# Designing a minibinder for a winged helix-turn-helix domain

The target is a bacterial winged helix-turn-helix DNA-binding domain.

Target sequence: MKCAKCGTTLNGDVYHHAGMELCEDCYLDIVAAPKPCDPWAVHTAKSLTKQKPVLTPIQEKILKLIKERGPVTAEEICNELGITETDFRTNFAALRHMELARACKQGDRVCYTLFDSAS

Starting binder sequence: SPPPSRIEVLIRIREYVYYGYRMEEYLRRARRARSEREFREVVREVVERYKHDYEMRELVAIARRYLRQ

All structures and effects on binding described here come from computational prediction, not from experiment.

## The binder's 52–55 loop and first helix

Step 1 puts asparagine in place of Tyr54 and alanine in place of Glu55. Against the starting design, our first template, the variant is predicted to bind far more weakly. Binder Tyr54 pairs its backbone with target Ala103 and rests against Cys104, Lys105 and Val110, while Glu55 forms a salt bridge with target Arg96. The variant cannot be placed reliably on the target; losing the ring, the charge or both may be why.

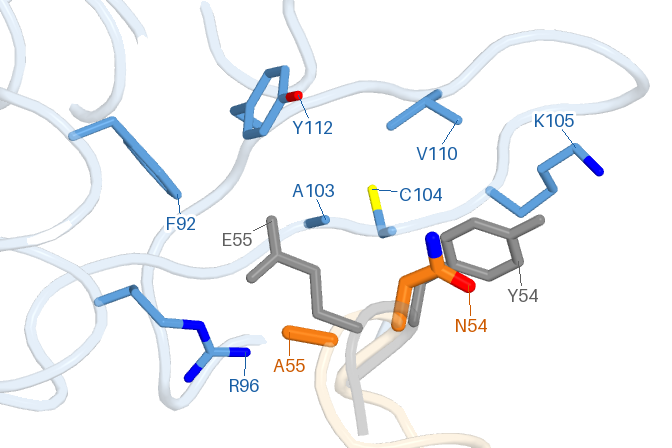
Asparagine and alanine in place of Tyr54 and Glu55, overlaid on the earlier pose, with old side chains gray, new ones orange and target residues, including Arg96 and Lys105, blue. Throughout, dashed lines are the polar contacts of just the one model drawn; the discussion ignores those that don't recur across predictions.

Step 2 has aspartate in place of binder Glu24 and glutamate in place of Asp53, and affinity is expected to fall sharply. Binder Glu24 only grazes target Thr49, whereas Asp53 pairs with target Arg96 and lies against Arg102. Both mutations preserve charge, which suggests that side-chain length matters, but there is no dependable pose to show how.

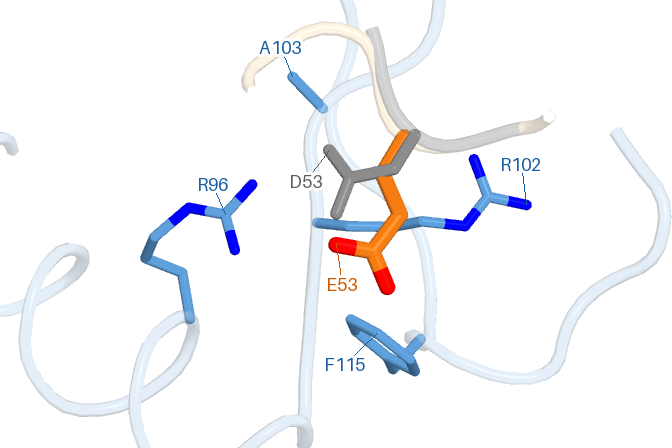
Glutamate in place of Asp53, overlaid on the earlier pose beside target Arg96 and Arg102.

In step 3, the predicted outcome of tryptophan in place of Tyr19 and proline in place of Tyr54 is a much less stable complex. Binder Tyr19 sits against target Pro34, and the variant has no clear placement. Proline lacks both an aromatic ring and a backbone NH, so it plausibly suits the target strand at Ala103 poorly, though the bulkier tryptophan may contribute.

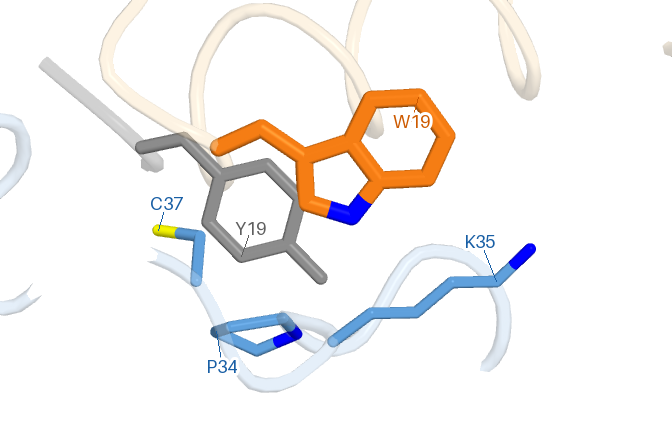
Tryptophan in place of Tyr19, near target Pro34, Lys35 and Cys37.

In step 4, isoleucine in place of Glu15 with leucine in place of Met56 weakens predicted binding. The original residues only brush target Ala32 and Arg96, respectively, and the variant's position is uncertain. The contacts do not explain this loss.

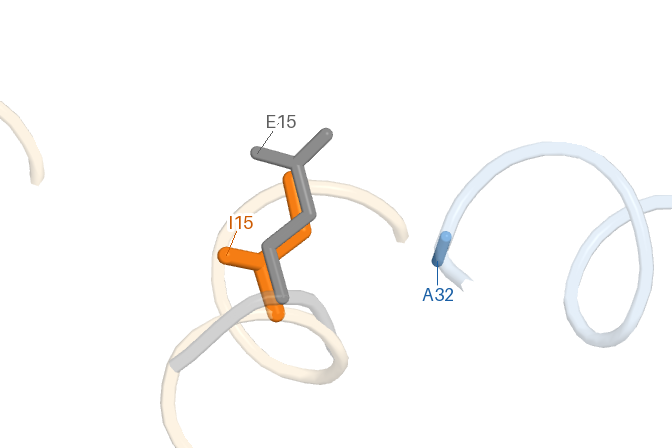
Isoleucine in place of Glu15, near target Ala32.

The step 5 variant, with valine in place of Ile7 and alanine in place of Tyr18, is modelled as a weaker binder than the template. Binder Ile7 reaches target Tyr15, Glu24, Tyr27 and Leu28, but valine reaches only Tyr27. Alanine gives up the ring's contact with target Ala33 and Pro34. Polar contacts also rearrange elsewhere, but reduced packing along the helix is a likely cause.

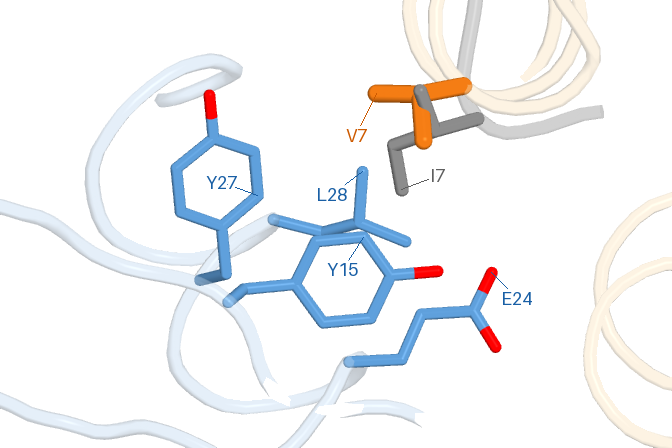
Valine in place of Ile7, among target Tyr15, Glu24, Tyr27 and Leu28.

Given tyrosine in place of Arg14 and arginine in place of His52 in step 6, the binder is expected to bind better. Tyr14 keeps the packing against target Leu28 and Ala32, a nonpolar patch that may suit a ring, but forfeits a salt bridge to Asp29. Arg52 retains the backbone hydrogen bond to target Arg102 and now also lies against that residue, while losing a hydrogen bond to Ala118. Elsewhere, binder Asp53 loses its salt bridge. Neither mutation can be credited alone, and both enter the new template.

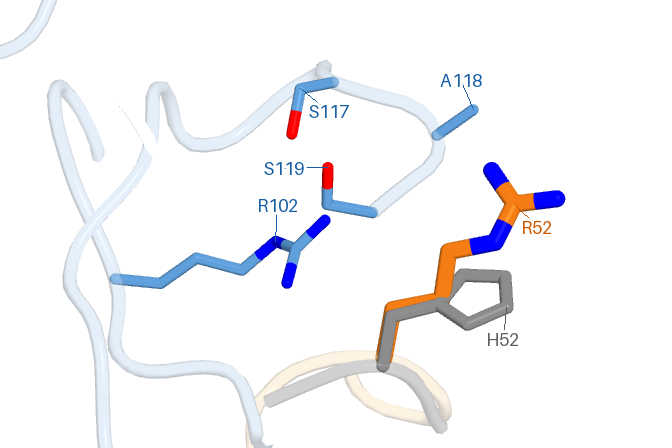
Arginine in place of His52, beside target Arg102, Ala118 and Ser119.

## Around target Arg96 and the Glu24–Asp29 helix

Step 7 puts serine in place of Tyr21 and aspartate in place of Glu55; variant and template are predicted to bind about equally. Serine loses the ring's contact with target Arg96, but the shorter acid keeps its salt bridge there. Binder Arg22 gains a salt bridge to target Glu99, perhaps offsetting lost packing. The template stays as it is.

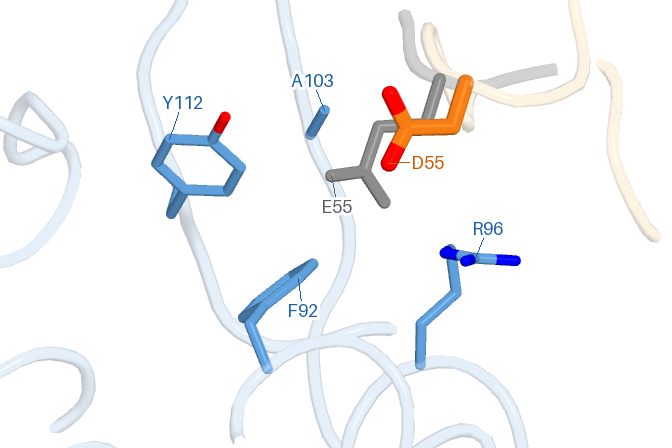
Aspartate in place of Glu55, near target Phe92, Arg96 and Ala103.

With arginine in place of both Leu10 and Glu55 in step 8, affinity is expected to drop steeply. Binder Leu10 nestles against target Glu24 and Leu28, and Glu55 pairs with target Arg96. No convincing complex emerges. A charge in the helix packing and a positive residue facing Arg96 could each be responsible.

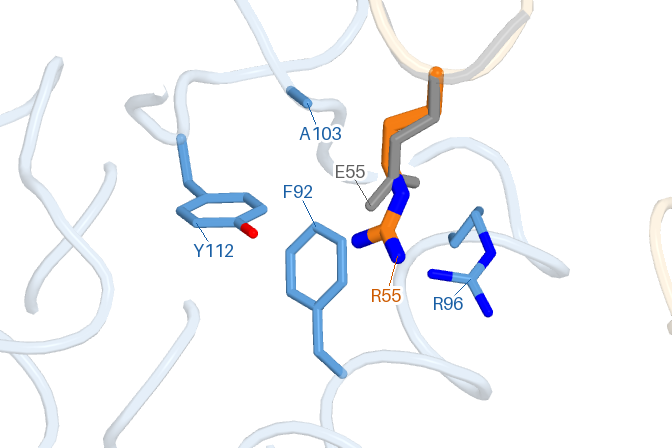
Arginine in place of Glu55, overlaid on the earlier pose near target Phe92 and Arg96.

In step 9, the computed outcome of methionine in place of Arg31 and isoleucine in place of Asp53 is a strongly destabilized complex. Binder Arg31 bridges to target Asp25 and Asp29, which neutral methionine cannot do, and isoleucine removes an acid from beside target Arg102. Poorer charge matching is a reasonable inference, although the variant has no reliable pose.

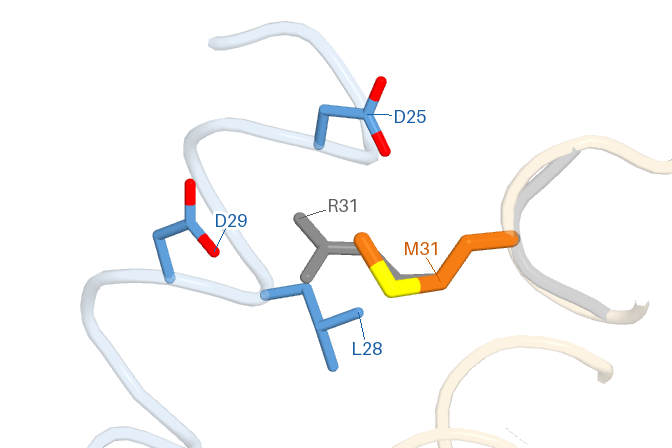
Methionine in place of Arg31, overlaid on the earlier pose by target Asp25, Leu28 and Asp29.

In step 10, histidine in place of Arg52 with aspartate in place of Glu55 weakens modelled binding. Histidine keeps the backbone hydrogen bond to target Arg102 but not the packing against Arg102 and Ala118. Asp55 here touches target Ala103 and misses Arg96. Since it reaches Arg96 in step 7, its effect seems to depend on the surrounding residues.

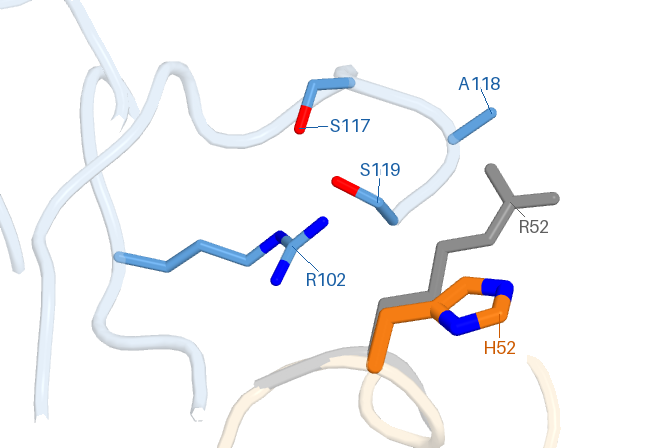
Histidine in place of Arg52, beside target Arg102 and Ala118.

The step 11 variant, with lysine in place of both binder Glu24 and Glu55, is predicted to be a far weaker binder than the template. Position 24 makes no lasting contact before or after. Lys55 leaves target Arg96 for Phe115 and Asp116, the binder shifts, and its Arg22 loses hold of target Met98. Repulsion from Arg96 would fit both this result and step 8.

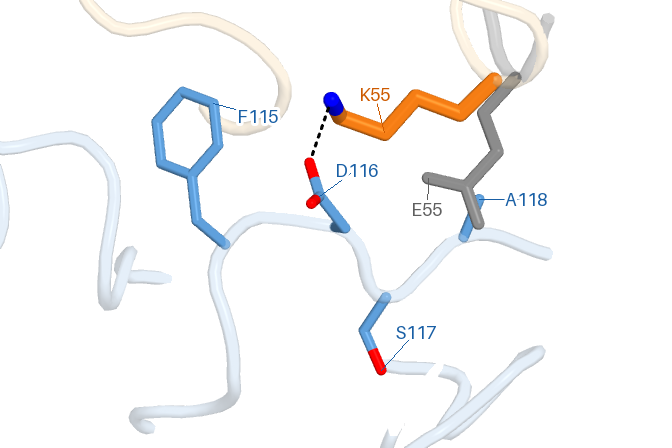
Lysine in place of Glu55 near target Phe115 and Asp116, with the old binder overlaid on the new pose.

## Target His97–Arg102 and the neighbouring helix contacts

If the binder receives phenylalanine in place of Arg22 and asparagine in place of Asp53, as in step 12, it is expected to bind much worse. Binder Arg22 donates a hydrogen bond to the backbone of target Met98 and lies against Glu99. Phenylalanine offers neither that bond nor a charge, and asparagine neutralizes the acid beside target Arg102. Either could matter, and the variant's placement is unresolved.

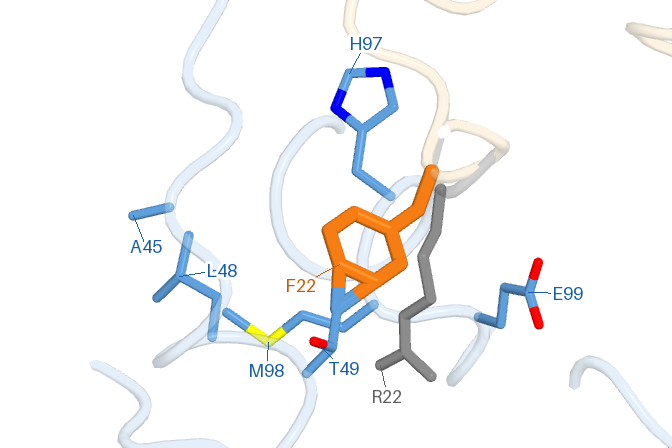
Phenylalanine in place of Arg22, near target His97, Met98 and Glu99.

Step 13 puts phenylalanine in place of Tyr21 and aspartate in place of Glu55, and predicted binding roughly matches the template's. Phe21 still leans on target Arg96 and also meets His97, while Asp55 preserves the salt bridge to Arg96. The tyrosine hydroxyl appears dispensable, but neither mutation is carried forward.

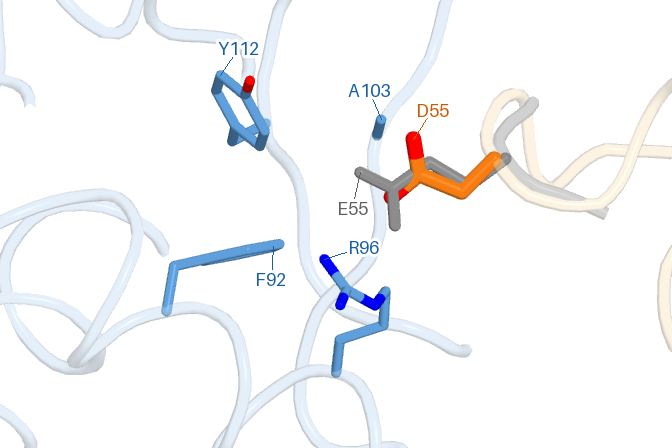
Aspartate in place of Glu55, with target Phe92, Arg96, Ala103 and Tyr112.

With arginine in place of Tyr14 and tyrosine in place of Arg52 in step 14, computed affinity decreases. Arg14 recovers its salt bridge to target Asp29, as does binder Asp53 to target Arg96. However, Tyr52 loses the packing against target Arg102, and binder Arg22 loses its hydrogen bond to target Met98. Extra salt bridges evidently do not guarantee a gain.

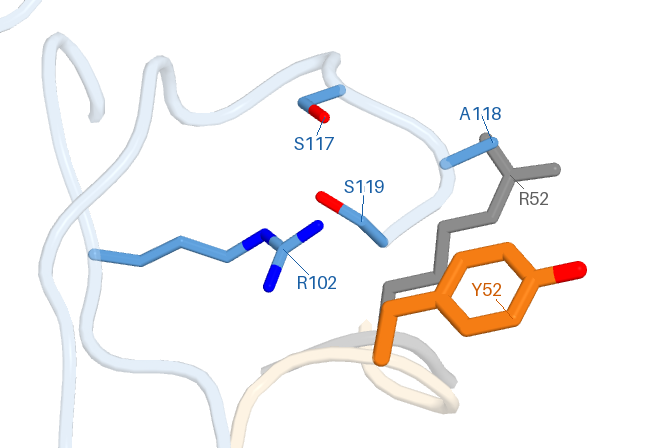
Tyrosine in place of Arg52, beside target Arg102, Ala118 and Ser119.

In step 15, the predicted outcome of tyrosine in place of Gly20 and aspartate in place of Glu55 is a more stable complex. Glycine scarcely reaches the target, whereas Tyr20 lies against target Arg96, Glu99 and Phe115. Asp55 keeps the salt bridge to Arg96. Binder residues 15–17 gain contacts with target Pro34 and Lys35, including a backbone hydrogen bond, while binder Arg22 releases target Met98. Since earlier Asp55 variants bring no gain, position 20 is the likelier source. Both mutations join the template.

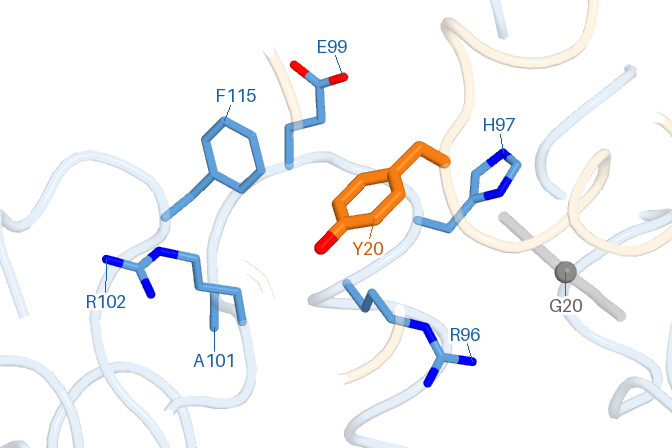
Tyrosine in place of Gly20 near target Arg96, Glu99 and Phe115, with the old binder overlaid on the new pose.

In step 16, leucine in place of Ile11 with serine in place of Tyr20 strengthens predicted binding. Leu11 exchanges target Val31 for Leu28 and keeps Ala32. Ser20 gives up the ring's contacts with target Arg96 and Phe115 but hydrogen-bonds to Glu99. Either mutation may drive the gain, though a large ring at position 20 appears unnecessary. This variant becomes the template.

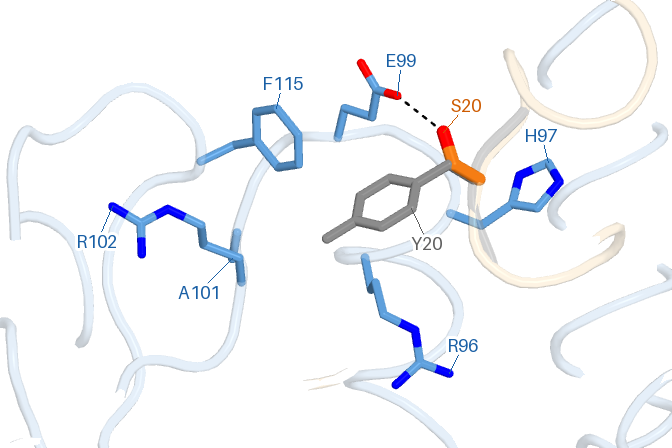
Serine in place of Tyr20, near target Arg96, Glu99 and Phe115.

The step 17 variant, with alanine in place of Arg31 and serine in place of Arg52, is little different from the template in modelled binding. Ala31 loses the salt bridges to target Asp25 and Asp29, and Ser52 keeps only the backbone hydrogen bond to target Arg102. The binder shifts, bringing its Leu10 against target Val31 and its Tyr18 against target Asp38, which may compensate. The template is retained.

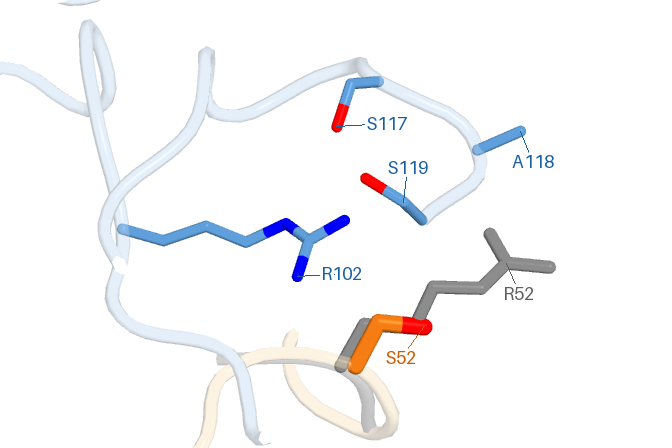
Serine in place of Arg52, beside target Arg102 and Ala118.

## The whole interface

The best design comes from step 16 and is predicted to bind far better than the start. It carries leucine in place of Ile11, tyrosine in place of Arg14, serine in place of Gly20, arginine in place of His52 and aspartate in place of Glu55.

Final binder sequence: SPPPSRIEVLLRIYEYVYYSYRMEEYLRRARRARSEREFREVVREVVERYKRDYDMRELVAIARRYLRQ

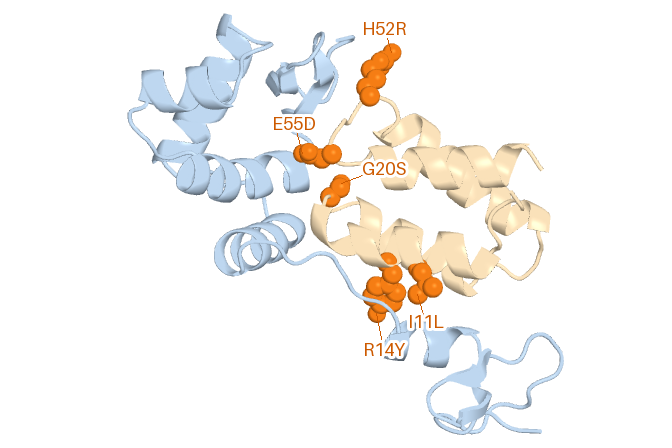
The final complex, with the target pale blue, the binder pale orange and side chains that differ from the start as orange spheres.

Because mutations come in pairs, preferences at single positions are inferences. On the binder's first helix, the predictions favor sizeable nonpolar or aromatic side chains at positions 7, 10, 11, 14 and 18, covering the target from Tyr27 to Pro34. Target Glu99 is well matched by a small hydrogen-bond donor at binder position 20 and arginine at 22.

In the binder's 52–55 loop, the predictions favor backbone hydrogen bonds to target Arg102 and Ala103, aspartate at 53, tyrosine at 54 and an acid at 55 facing target Arg96. Arginines at binder positions 31 and 52 fit their surroundings, though a shifted pose does about as well without them. The changes to avoid are smaller side chains at 7 and 18, a charge at 10, replacement of Asp53 or Tyr54, and a positive residue at 55.